The target is a circadian clock KaiB family protein from an Actinomycetota bacterium, possibly a single domain of it: MNVGDEMATYSYRIYVVANRPSSRAALDNLRALCEASVPGDYELEVVDVLHQPDRAEVARIMVTPTVVKLAPLPRRRVIGDLSDRRLAAIALDLFGHEDEATRGGMR

The starting binder is a nanobody of 122 residues: QVQLVESGGGSVQAGGSLRLSCAASGSTFDFTVMGWYRQAPGKQRELVAAIRNDGTTKYADFVKGRFTISRDNAKNTVYLQMNSLKPEDTAVYYCKAIQPLGGSPRARLVYWGQGTQVTVSS

In silico complex, binder last:
């Protein structure tokens, strides 16, 4: 691993209140989606809105958990814990061949 | 929950020194990389220095030997000793910590601190 200047192609930020079950579920689901779709090339930033409220305010986060795709463009935003993984994968541009067996029909 | 807290910022005259600290709390995580970034008004955030848990370091070119990064792994704390400060070093300095995920070292969690202001007067 590089000492701090390498960039992952896919970058997501998750806004959470860290002690809530929905926050843990959202992060777990996001990790699974990224690993299925873009293994080895993703970066997840966790923002605890209680400790960094200004960051949530600037991003206009009204509800937690909220996931934002930062890169590559276009930007995407999904509210909730990502429990419907198929819908979340579509909404966050996270397609895997095996996880998206019906992808051809959903384009 | 992981929280990165920076301290040691402040105002100094050109040629002065400051020592920044960043402690990671609420964690049993093994951060493989910790580092410092800075952002001046109207500019993009840029790397200052980074250090791996094995002691390997990297510095931005503008540092030119003036800053030294170090870490205390037992305390999950990273330090930046800043000497020979110049007015152009004025910025908010942010701590960053990186935790690798699972079985892929290239997949990672990233945490940022809230930042500490450094102001260098001419």
């Amino acid at each position: 691993m590089n000492v701090g200047d390498e960039m992952a192609t896919y970058s997501y930020r998750i806004y959470v209140v860290a002690n809530r079950p929905s926050s843990r579920a959202a992060l777990d689901n996001l990790r699974a989606l990224c690993e299925a779709s873009v293994p080895g090339d993703y970066e997840l930033e966790v923002v605890d809105v209680l400790h960094q409220p200004d960051r949530a305010e600037v991003a206009r986060i009204m509800v937690t958990p909220t996931v934002v795709k930062l890169a590559p463009l276009p930007r995407r935003r999904v509210i909730g814990d990502l429990s419907d993984r198929r819908l979340a994968a579509i909404a966050l541009d996270l397609f895997g061949h095996e996880d998206e067996a019906t992808r051809g029909g959903m384009r | 929950q992981v929280q990165l807290v920076e301290s040691g910022g402040g105002s100094v005259q050109a040629g002065g020194s400051l020592r920044l600290s960043c402690a990671a709390s609420g964690s049993t995580f093994d951060f493989t990389v910790m580092g410092w970034y800075r952002q001046a008004p109207g500019k993009q955030r840029e790397l200052v220095a980074a250090i791996r848990n094995d002691g390997t370091t990297k510095y931005a070119d503008f540092v030119k030997g003036r800053f030294t990064i170090s870490r205390d792994n037992a305390k999950n704390t990273v330090y930046l000793q800043m000497n020979s400060l110049k007015p152009e070093d004025t910025a908010v300095y942010y701590c960053k910590a990186i935790q690798p995920l699972g079985g892929s070292p290239r997949a990672r969690l990233v945490y940022w601190g809230q930042g500490t202001q450094v102001t260098v007067s001419s």

The site centres on a target strand, Tyr42 to Val46, and takes in the loop before it, the N-terminal segment, Arg31 in a helix, and the loop residues His51 and Gln52. The nanobody's CDR3 lies along the strand, where its Arg108 and Val110 form backbone hydrogen bonds. CDR2 meets the target's Val3 and Asp5, while the framework reaches His51 and Gln52. Numbering is sequential along each chain and follows no antibody scheme.

All structures here are modelled, and every binding outcome is predicted from them rather than measured. Each trial mutates the template, the best design up to that point.

The first trial introduces I98S, S104N and L109I, all in CDR3, and the variant is predicted to bind better. Asn104 hydrogen-bonds to the backbone of the target's Gly40, which serine only grazed. Ile109 lies more loosely against the target's Leu44 than leucine did, and position 98 stays clear of the interface. The longer reach of asparagine may help, but no mutation is isolated. All three enter the template.

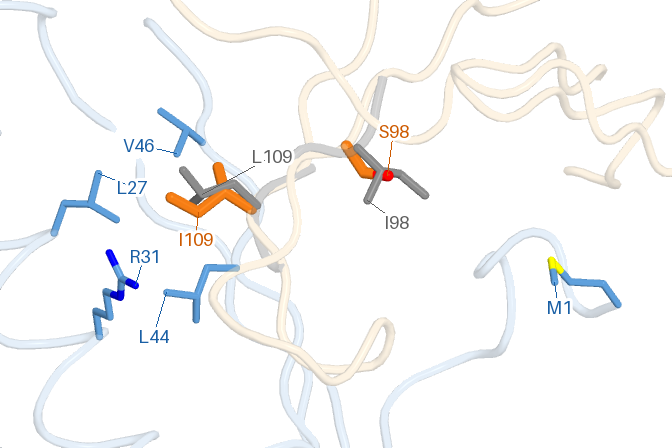
L109I and I98S near the target's Leu27, Leu44 and Val46, with old side chains gray, new ones orange and target residues blue. Each close-up shows one of several predicted models, with close polar atoms joined by dashes; the description keeps to bonds found in a majority of the models.

With D54E and K58N in CDR2 and R108G and I109L in CDR3, the next variant is far less likely to bind, by the model. It has no reliable placement, so only the old contacts can be read. Lys58 formed a salt bridge with the target's Asp5, and Arg108 another with Glu43. Losing these positive charges beside acidic residues is a likelier cause than changing the noncontacting Asp54 or restoring the original Leu109. The template stands.

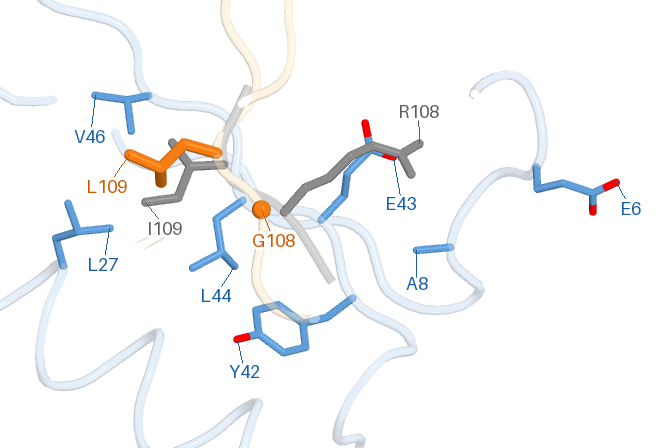
R108G and I109L beside the target's Glu6, Tyr42, Glu43 and Leu44.

The CDR3 mutations N104T, R108M and V110T give a much poorer predicted binder and are discarded. The model cannot settle on a complex. Methionine approaches arginine in length but has no charge to offer the target's Glu43, and Thr110 puts a hydroxyl where valine rested against Glu43 and Glu45. Either change could contribute, as could the loss of Asn104's bond to Gly40.

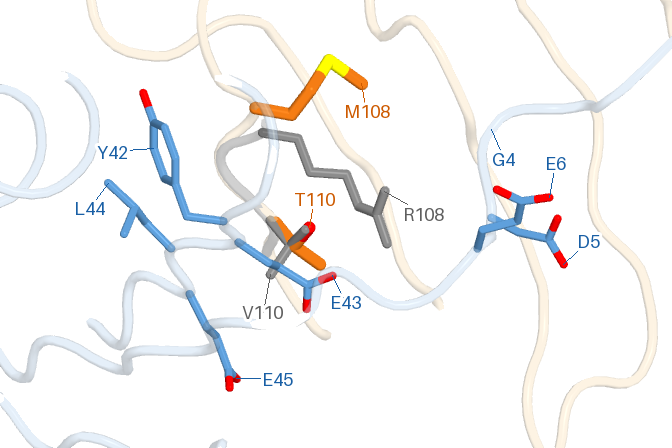
R108M and V110T, with the variant laid onto the earlier pose, near the target's Glu6, Glu43 and Glu45.

P105T, alone in CDR3, raises predicted affinity and is carried forward. Neither proline nor threonine keeps a contact with the target here, and the neighbouring Arg106 loses a backbone bond to the target's Tyr42, so the contacts do not explain the gain. Removing proline's ring may let the loop adopt a more suitable shape.

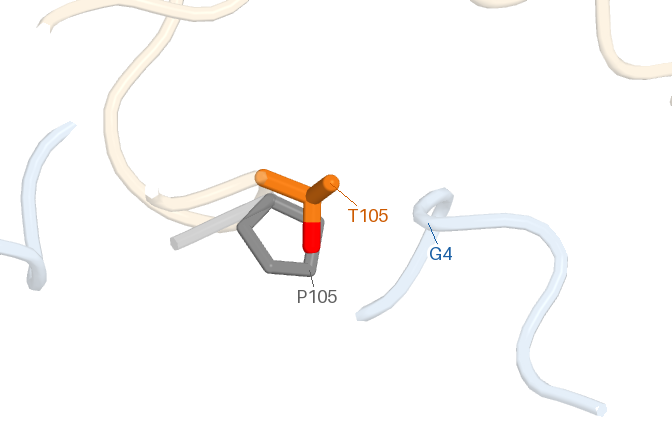
P105T, shown with the target's Gly4.

The single mutation R108N is predicted to bind far worse, leaving the template unchanged. In the template, Arg108 pairs its backbone with the target's Tyr42 and Leu44, lies against Asp5 and Glu43, and hydrogen-bonds to the backbone of Gly4 and Glu6. With asparagine, no dependable complex emerges. A short, neutral side chain probably cannot link the strand to this acidic N-terminal segment.

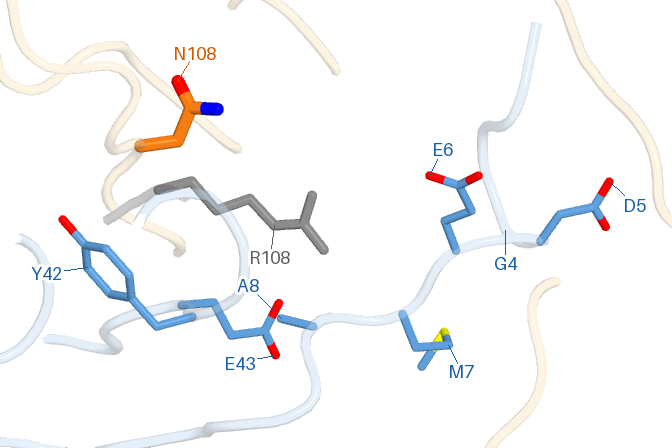
R108N among the target's Gly4, Asp5, Glu6 and Glu43.

Combining T56D in CDR2 with N104G and R108Y in CDR3 yields what is expected to be a much weaker binder, and it is set aside. Its position on the target is uncertain. Thr56 had touched the target's Met1, and Asn104 its Gly40. The mutations remove a positive charge and add a negative one near an acidic surface, which may be unfavourable, though their effects cannot be separated.

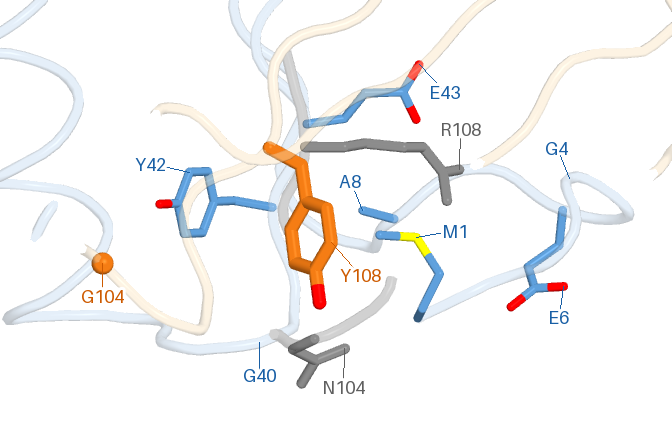
R108Y and N104G near the target's Glu6, Gly40 and Glu43.

In the next trial, K58Y in CDR2 joins K96N, L101I and R106L in CDR3, and predicted affinity is far lower. The model offers no trustworthy arrangement. The binder's Lys58, Lys96 and Arg106 had formed salt bridges with the target's Asp5, Glu43 and Asp41 respectively, and their replacements are all neutral. That loss plausibly matters more than reshaping Leu101, which sat against the target's Arg31 and Tyr42. None is kept.

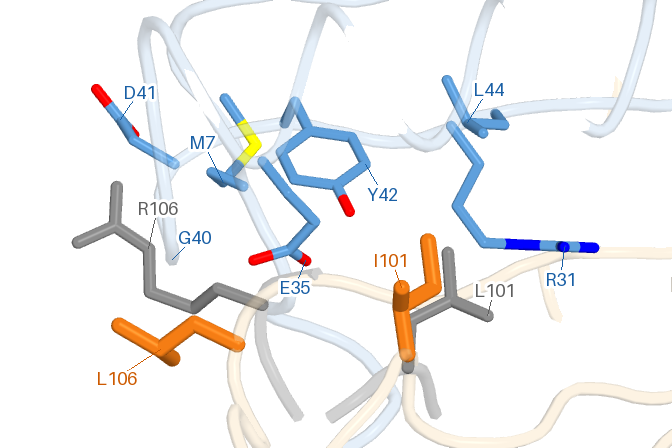
R106L and L101I near the target's Met7, Arg31, Asp41 and Tyr42.

R108K by itself leaves predicted binding about the same, and the template retains arginine. Lys108 preserves the backbone pairing with the target's strand, the contact with Glu43 and the hydrogen bond to Glu6, though not the one to Gly4. Set against the asparagine result, this suggests that a long, positive side chain matters more than arginine's particular guanidinium group.

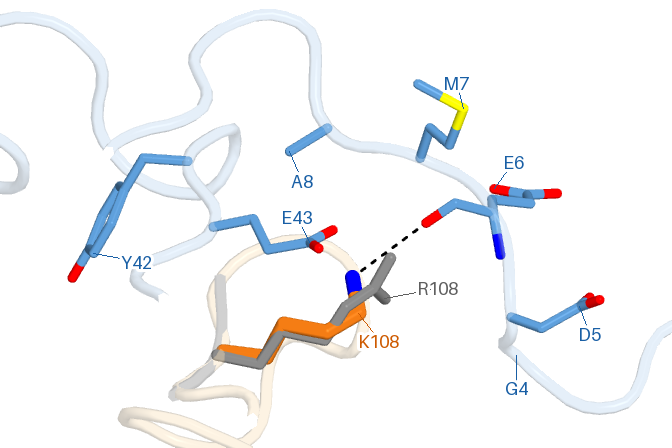
R108K beside the target's Gly4, Glu6 and Glu43.

A variant carrying A50F in CDR2 and L101F and R106Y in CDR3 is predicted to bind much worse and is dropped. No convincing complex is found. Ala50 only brushed the target's Val3, and Leu101 fitted against Arg31 and Tyr42, so aromatic rings may crowd either spot. Tyrosine also cannot reproduce Arg106's salt bridge with the target's Asp41.

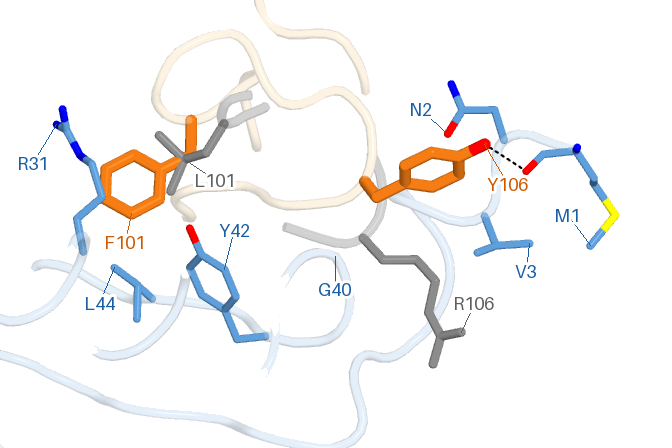
R106Y and L101F near the target's Arg31, Gly40 and Tyr42.

F31P in CDR1, together with G103P, A107S and R108K in CDR3, produces a better predicted binder, which becomes the template. Ala107 simply rested against the target's Gly40 and Tyr42, whereas Ser107 also hydrogen-bonds to the backbone of Gly40, Asp41 and Tyr42. A small hydroxyl seems well suited to these exposed backbone groups. Lys108 forms a salt bridge with the target's Glu43, and Thr105 now bonds to the Gly40 backbone. Since R108K was neutral alone, serine is an attractive explanation, but the prolines could contribute through loop shape without touching the target.

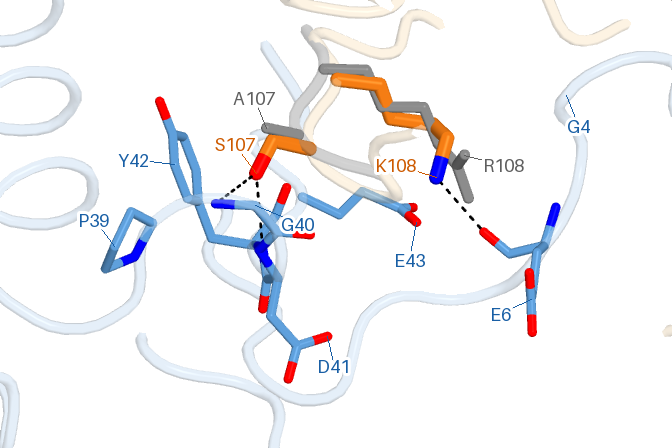
R108K and A107S beside the target's Gly40, Asp41, Tyr42 and Glu43.

After Q99L in CDR3, predicted affinity is essentially unchanged, and the mutation is not adopted. Neither side chain engages the target, so the added hydrophobicity has nothing to act on. Elsewhere, the target's Asp5 exchanges its salt bridge with the binder's Lys58 for one with Lys96.

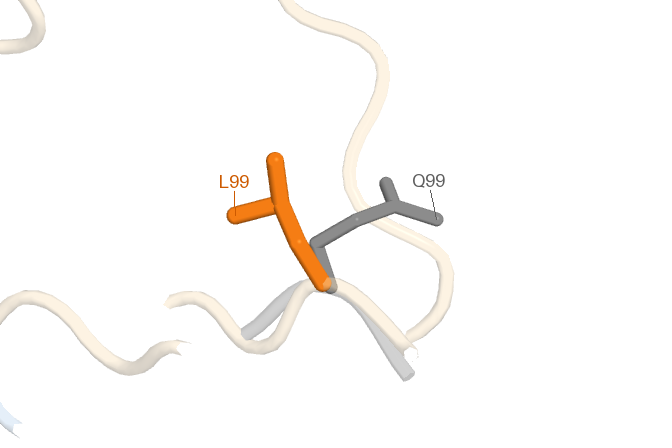
Q99L, with no target residue close enough to be drawn.

T105P returns proline to CDR3, and the variant is less likely to bind, by the model. Thr105's hydrogen bond to the target's Gly40 disappears, as does Arg106's backbone bond to that residue. Proline has neither a hydroxyl nor a backbone NH, and it restricts the chain. Because threonine was favoured even before it contacted Gly40, loop geometry is probably part of the reason. Thr105 stays.

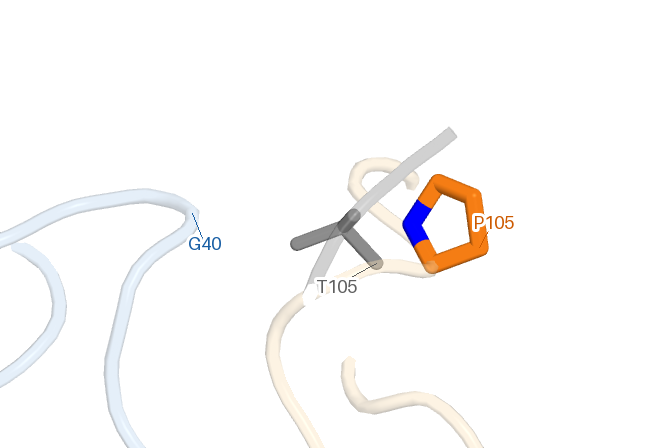
T105P next to the target's Gly40.

The set V33L in CDR1, R52Y in CDR2, and R106H and V110H in CDR3 is expected to be a far weaker binder and is not retained. His106 keeps a backbone bond to the target's Gly40 but loses arginine's salt bridge with Asp41 and its contacts from Glu6 to Ala8. Leu33 presses closer to the target's Val3, Tyr52 draws away from it, and His110 hydrogen-bonds to Glu43. The binder also shifts, breaking the salt bridge between its Lys58 and the target's Asp5 and bringing its Arg45 near the target's Arg55. Poorer charge matching may therefore outweigh the new contacts.

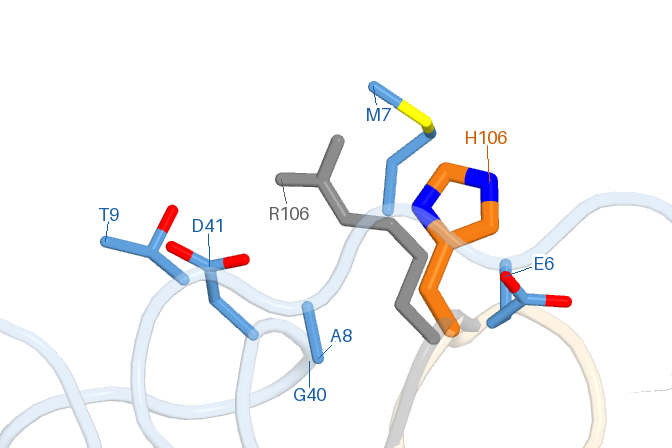
R106H near the target's Glu6, Met7, Ala8 and Asp41.

Rewriting a stretch of CDR3 with T105H, R106N, S107Y and K108I sharply lowers predicted affinity, so the template holds. The nanobody binds differently in this model, with Ile108 taking over the backbone pairing with the target's Leu44 and Val46. Tyr107 settles among hydrophobic target residues, including Ile14, Leu27 and Leu30, while Asn106 bonds to Glu35 and Tyr42. These contacts apparently fail to repay the lost bonds around Gly40 and the salt bridges with Asp41 and Glu43.

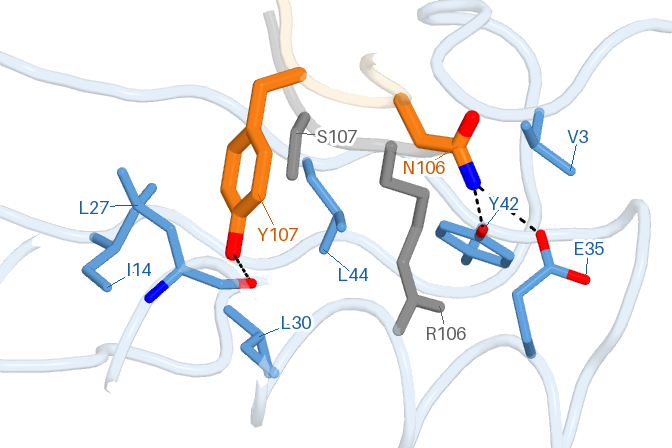
S107Y and R106N, with the old binder laid onto the new pose, near the target's Ile14, Leu27, Glu35 and Tyr42.

D54G in CDR2 makes no appreciable difference to predicted binding and is left out. Position 54 lies away from the interface with either residue, which probably explains the tolerance. The target's Asp5 again switches partners from the binder's Lys58 to Lys96.

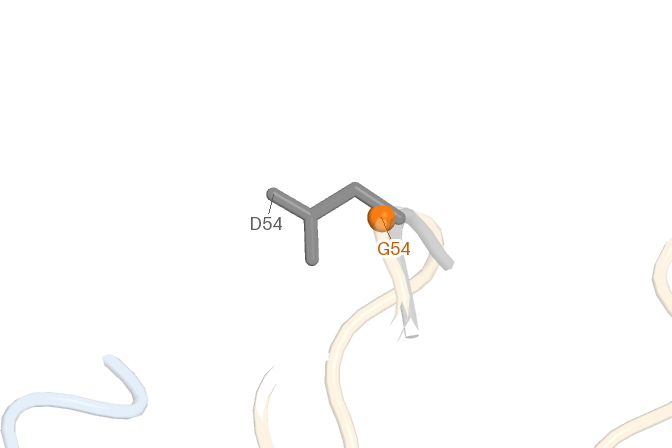
D54G, with no target residue near enough to be shown.

With T57K in CDR2 and L101E and S107L in CDR3, the design is a far poorer predicted binder, and the template is kept. The complex is too uncertain to read. Thr57 had only skimmed the target's Val3. Glu101 places a charge where leucine lay against the target's Arg31 and Tyr42, and Leu107 replaces a small hydrogen-bonding group with nonpolar bulk. Either CDR3 change could be responsible.

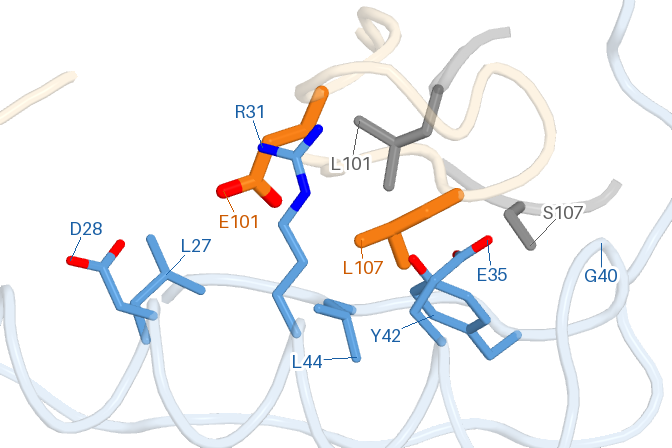
S107L and L101E, with the variant laid onto the earlier pose, near the target's Arg31, Gly40 and Tyr42.

K108F on its own is predicted to bind far worse and is rejected. Phe108 maintains the backbone pairing with the target's Tyr42 and Leu44 and touches Asn2, but it gives up the hydrogen bond to Glu6 and the salt bridge with Glu43. Strand pairing thus appears insufficient without a suitable side chain at this position.

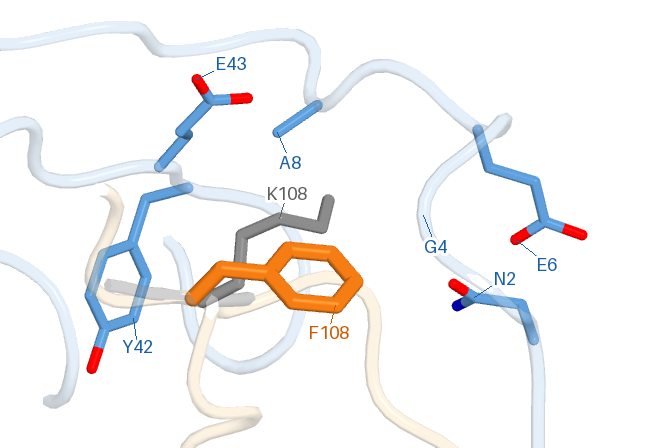
K108F near the target's Asn2, Glu6, Tyr42 and Glu43.

The best design overall carries F31P, I98S, G103P, S104N, P105T, A107S, R108K and L109I. Its interface is modelled with confidence, and it is predicted to bind far better than the starting nanobody: QVQLVESGGGSVQAGGSLRLSCAASGSTFDPTVMGWYRQAPGKQRELVAAIRNDGTTKYADFVKGRFTISRDNAKNTVYLQMNSLKPEDTAVYYCKASQPLGPNTRSKIVYWGQGTQVTVSS

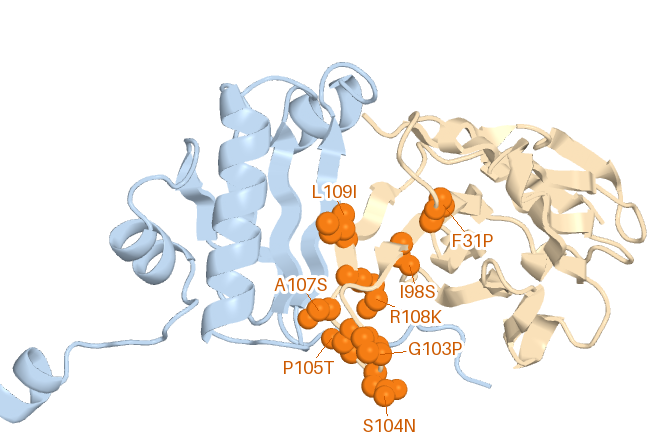
The whole final complex, with the target pale blue, the binder pale orange and side chains that differ from the start as orange spheres.

The predictions favour a CDR3 that pairs with the target's Tyr42 to Val46 strand through binder positions 108 and 110 and meets the surrounding acidic residues with positive charge. The clearest preference is at 108, for lysine or arginine reaching Glu43 and the Glu6 backbone. Threonine is favoured over proline at 105. On evidence from combined mutations only, the predictions also favour a small residue such as serine at 107 facing the Gly40 to Tyr42 backbone, arginine at 106 for Asp41, leucine at 101 against Arg31 and Tyr42, valine at 110, and a lysine near Asp5. Binder positions 54 and 99 tolerate the changes tried. The modelled results argue against an uncharged residue at 108 and, more tentatively, against bulk at 107 or trading the binder's salt bridges for hydrophobic contact.